The target is a phosphate ABC transporter substrate-binding protein from Bacteroidota, or possibly one domain of it.

Target sequence: MKKISTLFVFLLISVLLTSFNRETAAGESITIIVNKENPVANLAPGEVKLYYLRKIKKRWPGINKNIRPAGRKSKCAEQDAFYAQVLGMTADEVEQYFAARQLQNAERPYDKFLSDGDIIRFVEEEPGAIAYVNARSLTEEAKKKVKVVLIW

Starting minibinder: HEELDRIAREYFRNLRQYLELHRRLQALFRRVEQRDGSSDEEDDEVFRERAELFAQMRELLAAMIAAAIRYLAVEAALNQ

Every structure and binding outcome here is a computed prediction, and none comes from an experiment.

What does Y11L+F29Y do to the starting design? Binder Y11 lies against target F10 and hydrogen-bonds to its backbone and to S14, while binder F29 covers target A44, G46, E47 and L50.

Prediction: The mutant is predicted to bind more weakly. Y29 keeps its neighbours and adds a hydrogen bond to target E47, but binder L11 finds no lasting partner. That loss may outweigh the gain, though the two changes cannot be separated.

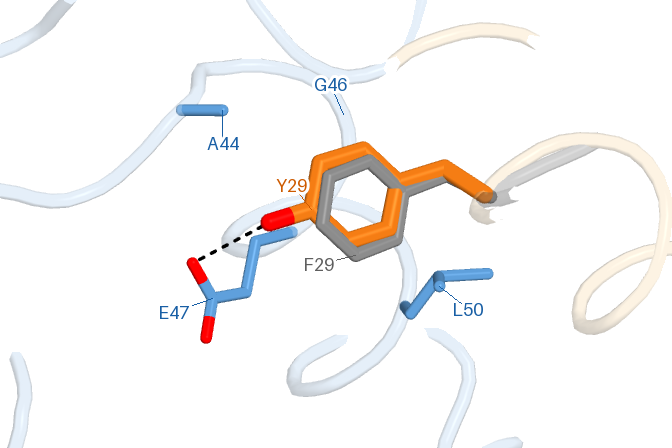
F29Y beside target A44, G46, E47 and L50, with the old side chain gray, the new one orange and target residues blue. Here and below, any dashes link polar atoms that lie close in one sampled model; the discussion ignores those that don't recur across predictions.

How about G37S+L61Q? Binder G37 sits in the loop between the two helices with no regular target contact, and L61, on the second helix, rests on target T18.

Prediction: Predicted affinity is about the same, so the starting design stays. S37 remains unengaged and Q61 only grazes target W152, suggesting that the T18 contact is worth little.

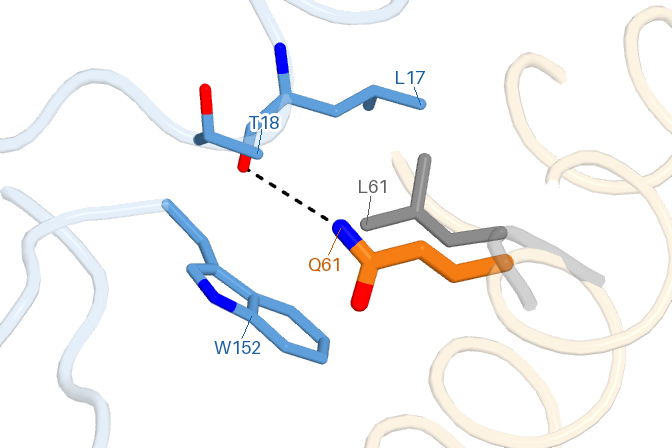
L61Q with target L17, T18 and W152.

Binder D43, early in the second helix, only brushes target I56 and K57. What follows from D43A?

Prediction: Predicted affinity increases, and this mutant becomes the running best. Binder A43 and D44 both settle against target K58, and binder S38 gains a backbone-to-backbone hydrogen bond with target K55. In this pose, the smaller side chain may let the region fit the target's loop more closely.

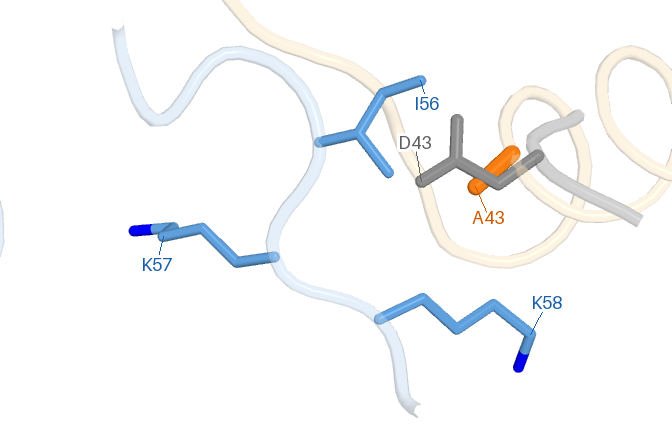
D43A with target I56, K57 and K58.

Where does R35M+F54A+A68S lead? The backbone of binder R35 hydrogen-bonds to target K55. On the second helix, F54 nestles among target N42, L43, A44 and W152, and A68 meets target F10.

Prediction: Predicted affinity decreases sharply. No reliable bound arrangement emerges, so new contacts cannot be read. Removing the broadly engaged F54 ring is a plausible cause, but the other changes may contribute.

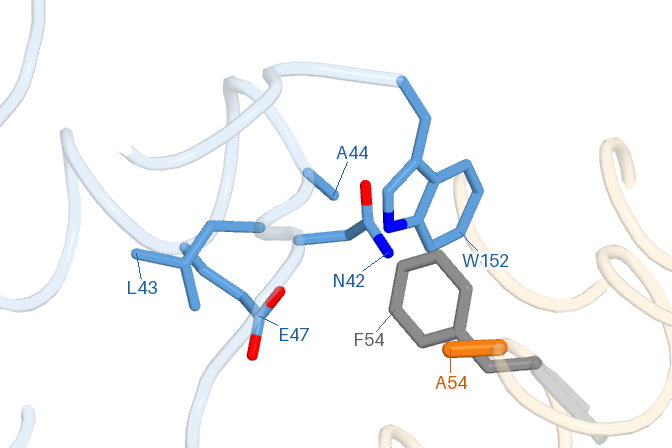
F54A with target N42, L43, A44, E47 and W152.

What happens with V32A+Y71T+E75D? V32, on the binder's first helix, touches target L50 and I56. Late in the second, Y71 leans on target F10 and E75 has no steady partner.

Prediction: This mutant is predicted to bind more tightly and takes over as the running best. The binder shifts: A32 keeps target L50, V46 picks up target I56, T71 has no lasting contact and D75 just reaches target K2. These contacts do not clearly explain the gain, which may come from the repositioning.

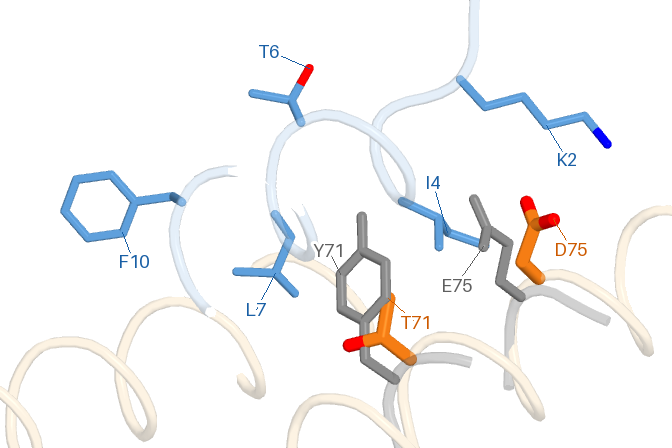
Y71T and E75D with target K2, I4, T6, L7 and F10.

Binder A43 now rests on target K58. What if A43D puts the aspartate back?

Prediction: There is little change in predicted affinity, and the running best keeps its alanine. Binder D43 touches target I56 and K58, and F47 also reaches that isoleucine, but S38 loses its backbone bond to target K55. The gains and the loss may cancel.

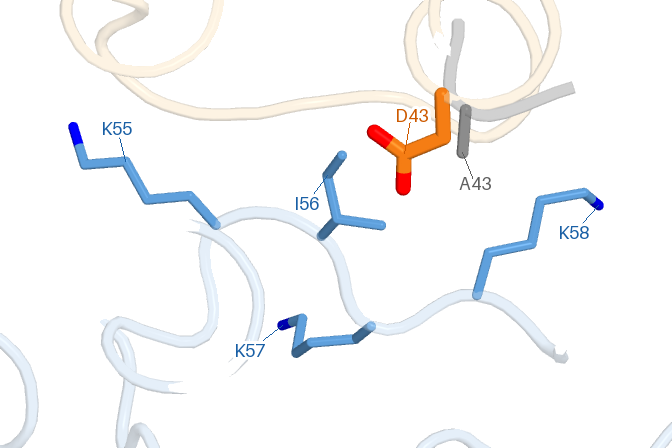
A43D with target K55, I56, K57 and K58.

How does A32M+D44P+L72F fare? Binder A32 touches target L50, D44 lies against target K58 in a salt bridge, and L72 has no regular contact.

Prediction: Predicted affinity decreases. M32 still meets only target L50, while P44 and F72 engage nothing steadily. Around the binder's loop, S39 and D40 gain contacts as S38, A43 and V46 lose them. Proline removes a charge and constrains the backbone, making it a reasonable but unproven suspect.

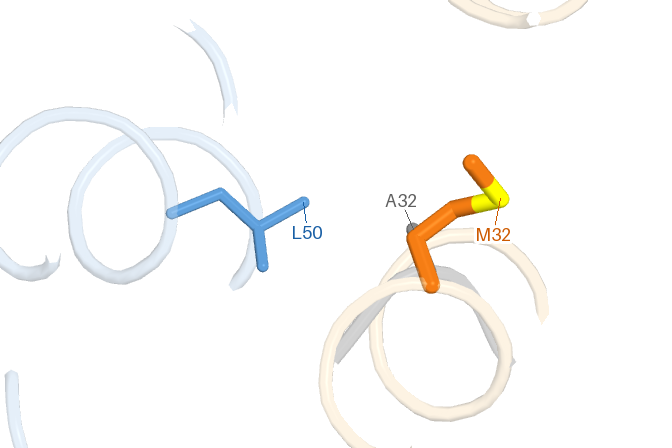
A32M with target L50.

Binder F12, on the first helix, has no steady partner at this point, and N79, near the chain's end, skims target K2. What does F12T+N79E do?

Prediction: Predicted affinity holds roughly level, and neither change is kept. Neither new residue makes a lasting contact, so E79 apparently gains nothing from the nearby lysine.

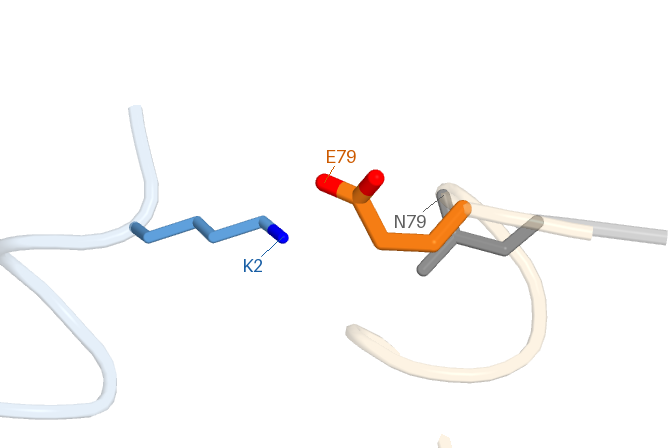
N79E with target K2.

What should we expect of F29V+L72I? Binder F29 spans target A44, G46, E47 and L50, whereas L72 remains unengaged.

Prediction: The mutant is predicted to bind far more weakly and cannot be placed on the target with confidence. Valine is probably too short to cover the ring's patch, and it is less suited to a helix, although the change at 72 is not ruled out.

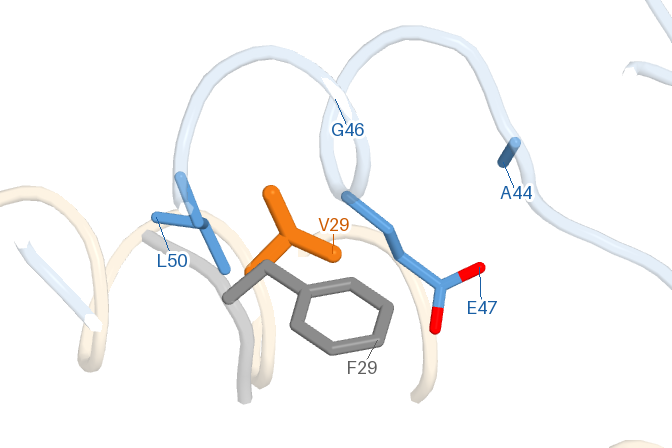
F29V with target A44, G46, E47 and L50.

Binder F47, on the second helix, sits against target Y51, K58 and P61. What does adding a hydroxyl through F47Y do?

Prediction: With tyrosine here, predicted affinity decreases. The ring keeps target K58 and P61 but loses Y51, suggesting that the polar hydroxyl cannot be housed without moving it.

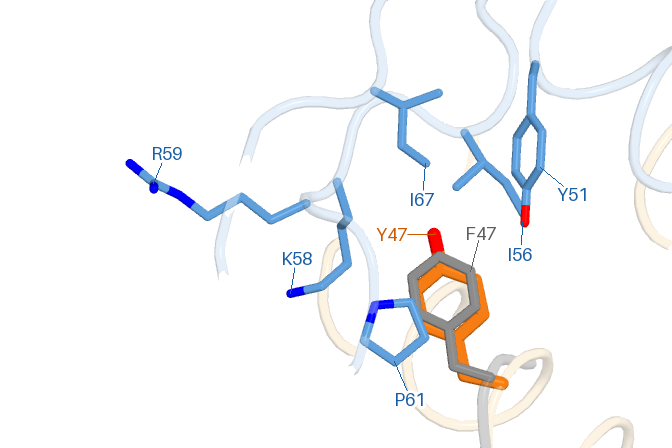
F47Y amid target Y51, I56, K58, R59, P61 and I67.

What comes of A43D+L61N? Binder A43 contacts target K58, and L61 now makes only glancing contact with target W152.

Prediction: Predicted affinity increases, giving a new running best. Binder D43 touches target I56 and K58 and hydrogen-bonds to the backbone of K57 and K58, while neighbouring contacts reshuffle. Binder N61 and Y18 both settle on target W152. Since A43D alone is neutral on this background, L61N appears to make the difference, by itself or together with the aspartate.

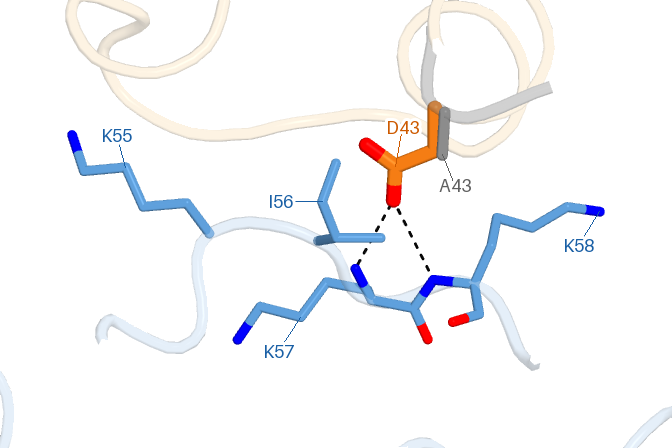
A43D beside target K55, I56, K57 and K58.

Binder I65, on the second helix, lightly brushes target L16. What is the effect of I65F?

Prediction: The mutant is predicted to bind more weakly. F65 finds no stable partner, and the binder loses contacts from Y18 to target W152, D40 to target K58 and D43 to the target's K57 backbone. The added bulk may disturb how the helices sit.

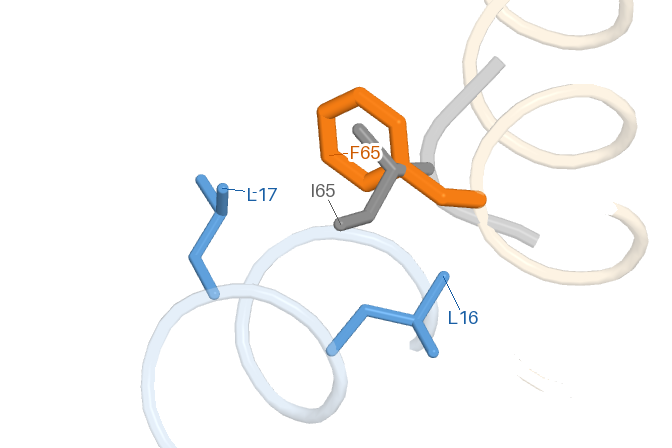
I65F with target L16 and L17.

And D43F+R50K+R58T? Binder D43 holds the target's loop from I56 to K58. Along the same helix, R50 forms a salt bridge with target E47 and bonds to the target's N42 backbone, while R58 hydrogen-bonds to target N42 and lies on W152.

Prediction: Predicted affinity decreases greatly, and the pose moves. F43 touches target K55 and I56 but lacks the aspartate's hydrogen bonds. K50 keeps the salt bridge, T58 scarcely reaches target W152, and neither bonds to target N42. The lost hydrogen bonds probably matter, though no single change can be blamed.

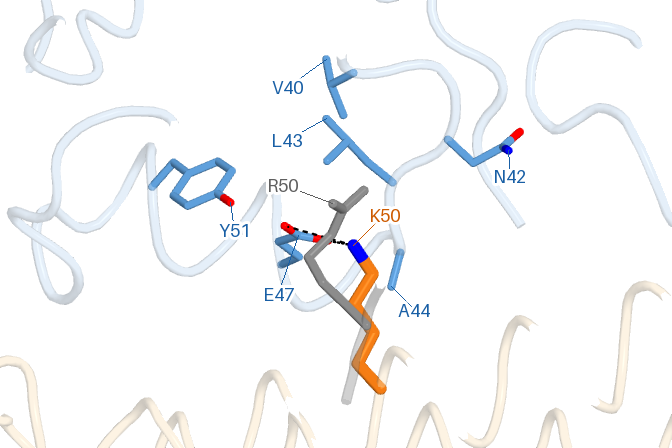
R50K with target V40, N42, L43, A44, E47 and Y51.

What does F54R+T71I bring? Binder F54 fits against target N42, L43, A44 and W152, and T71 now touches target F8 and V9.

Prediction: This pair is predicted to bind much more weakly. R54 retains only target W152, I71 only target V9, and binder L25 lets go of target A44. As with the mutant containing F54A, the result suggests that this patch needs a broad nonpolar side chain.

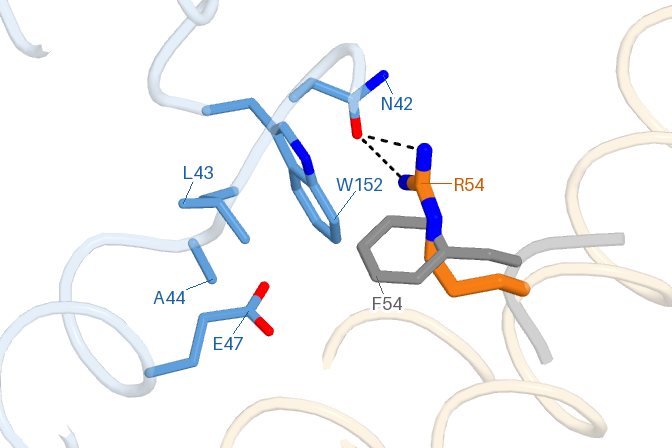
F54R with target N42, L43, A44, E47 and W152.

In the running best, binder F12 rests on target F8. How does F12V compare?

Prediction: Predicted affinity decreases. V12 makes no steady contact, and although binder Y11 gains backbone partners in target L11 and L12, several contacts with the target's K55 to K58 loop disappear. The ring may matter only once it is engaged, which would fit the earlier neutral mutant containing F12T.

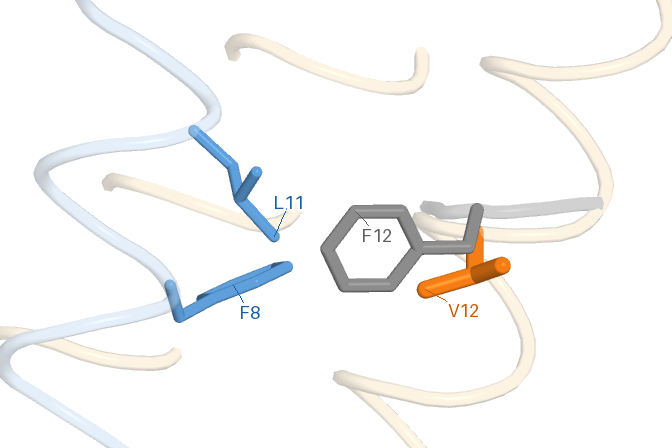
F12V with target F8 and L11.

What about E33D+R35N+F47A? Binder E33 lies on target K49 and L50, forming a salt bridge with the lysine. Both E33 and R35 hydrogen-bond to target K55, and F47 contacts target Y51, I56, K58 and P61.

Prediction: Predicted affinity decreases steeply, with no trustworthy pose left to inspect. Shortening all three side chains probably strips away polar and nonpolar anchors together.

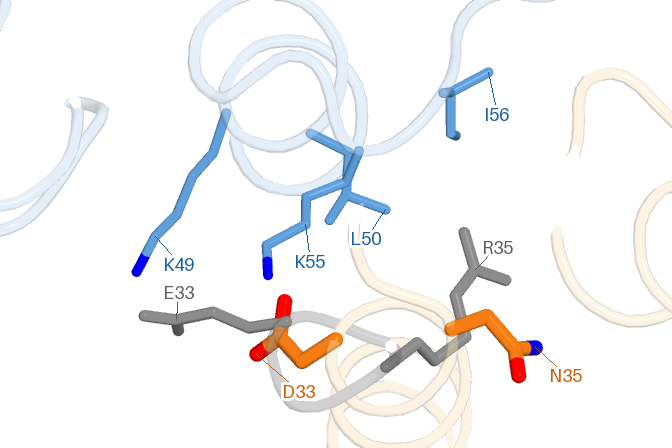
E33D and R35N with target K49, L50, K55 and I56.

Early in the binder's first helix, A8 touches target F8 and Y11 touches target L12. Where does A8S+Y11F leave things?

Prediction: The mutant is predicted to bind more weakly. The pose shifts, with S8 grazing target F10 and F11 meeting target F10 and I13. Binder D43 loses its hydrogen bonds to the target's backbone, so changes at this end may unsettle distant contacts.

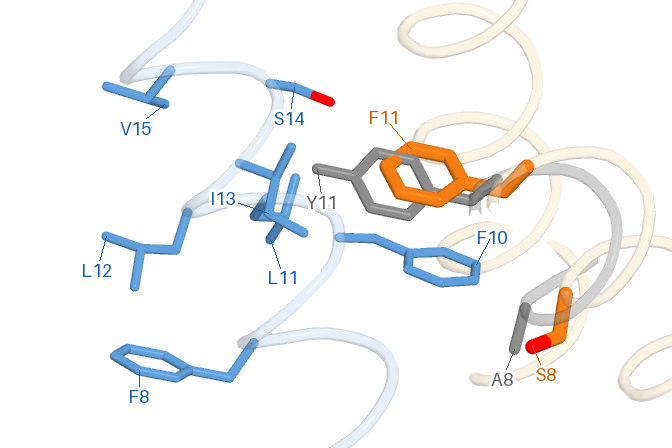
A8S and Y11F with target F8 and F10 through V15.

What happens with the larger side chains of A8Y+F47W? Binder A8 sits by target F8, and F47 among target Y51, I56, K58 and P61.

Prediction: Predicted affinity decreases by a wide margin. Y8 keeps target F8 and adds a hydrogen bond to target S5, but W47 loses target I56 and K58. Given the F47Y result, a poor fit for the bigger ring seems likely, though A8Y may share the blame.

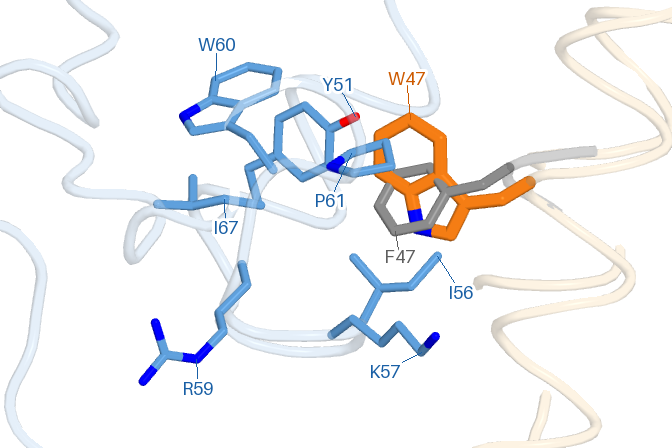
F47W with target Y51, I56, K57, R59, W60, P61 and I67.

The best design overall is the one reached with A43D+L61N. With position 43 back at aspartate, it differs from the start by V32A+L61N+Y71T+E75D. It is predicted to bind far more tightly than the start, through a confidently modelled interface.

Final sequence: HEELDRIAREYFRNLRQYLELHRRLQALFRRAEQRDGSSDEEDDEVFRERAELFAQMRELNAAMIAAAIRTLAVDAALNQ

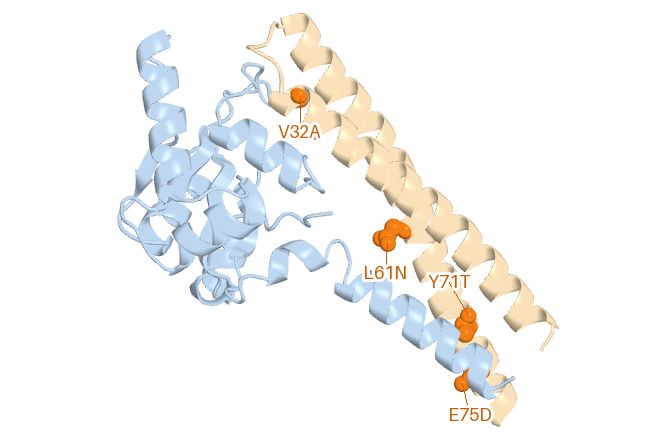
The final complex, with the target pale blue, the binder pale orange and side chains that differ from the start as orange spheres.

What, then, does this target want? The predictions favor three binder phenylalanines: F29 over target A44, G46, E47 and L50; F47 against target Y51, I56, K58 and P61; and F54 among target N42, L43, A44 and W152. Every mutant replacing one has lower predicted affinity, although only position 47 is tested alone.

Around these rings, the predictions favor long charged side chains, with binder E33 paired to target K49, R50 to target E47, and both R50 and R58 bonding to target N42. Binder R35 and D43 hold the backbone of the target's K55 to K58 loop, though alanine also serves at 43, depending on context. The small residues A32, T71 and D75 are favored as a group, as is N61 beside target W152 when D43 is present. Binder Y11 and F12 are worth keeping against the target's hydrophobic N-terminal stretch.

The predictions argue against enlarging the ring at binder position 47 or adding one at 65. Less directly, they also argue against shrinking the three phenylalanines, placing a charge at 54 or a proline at 44, and giving up the hydrogen bonds to target N42.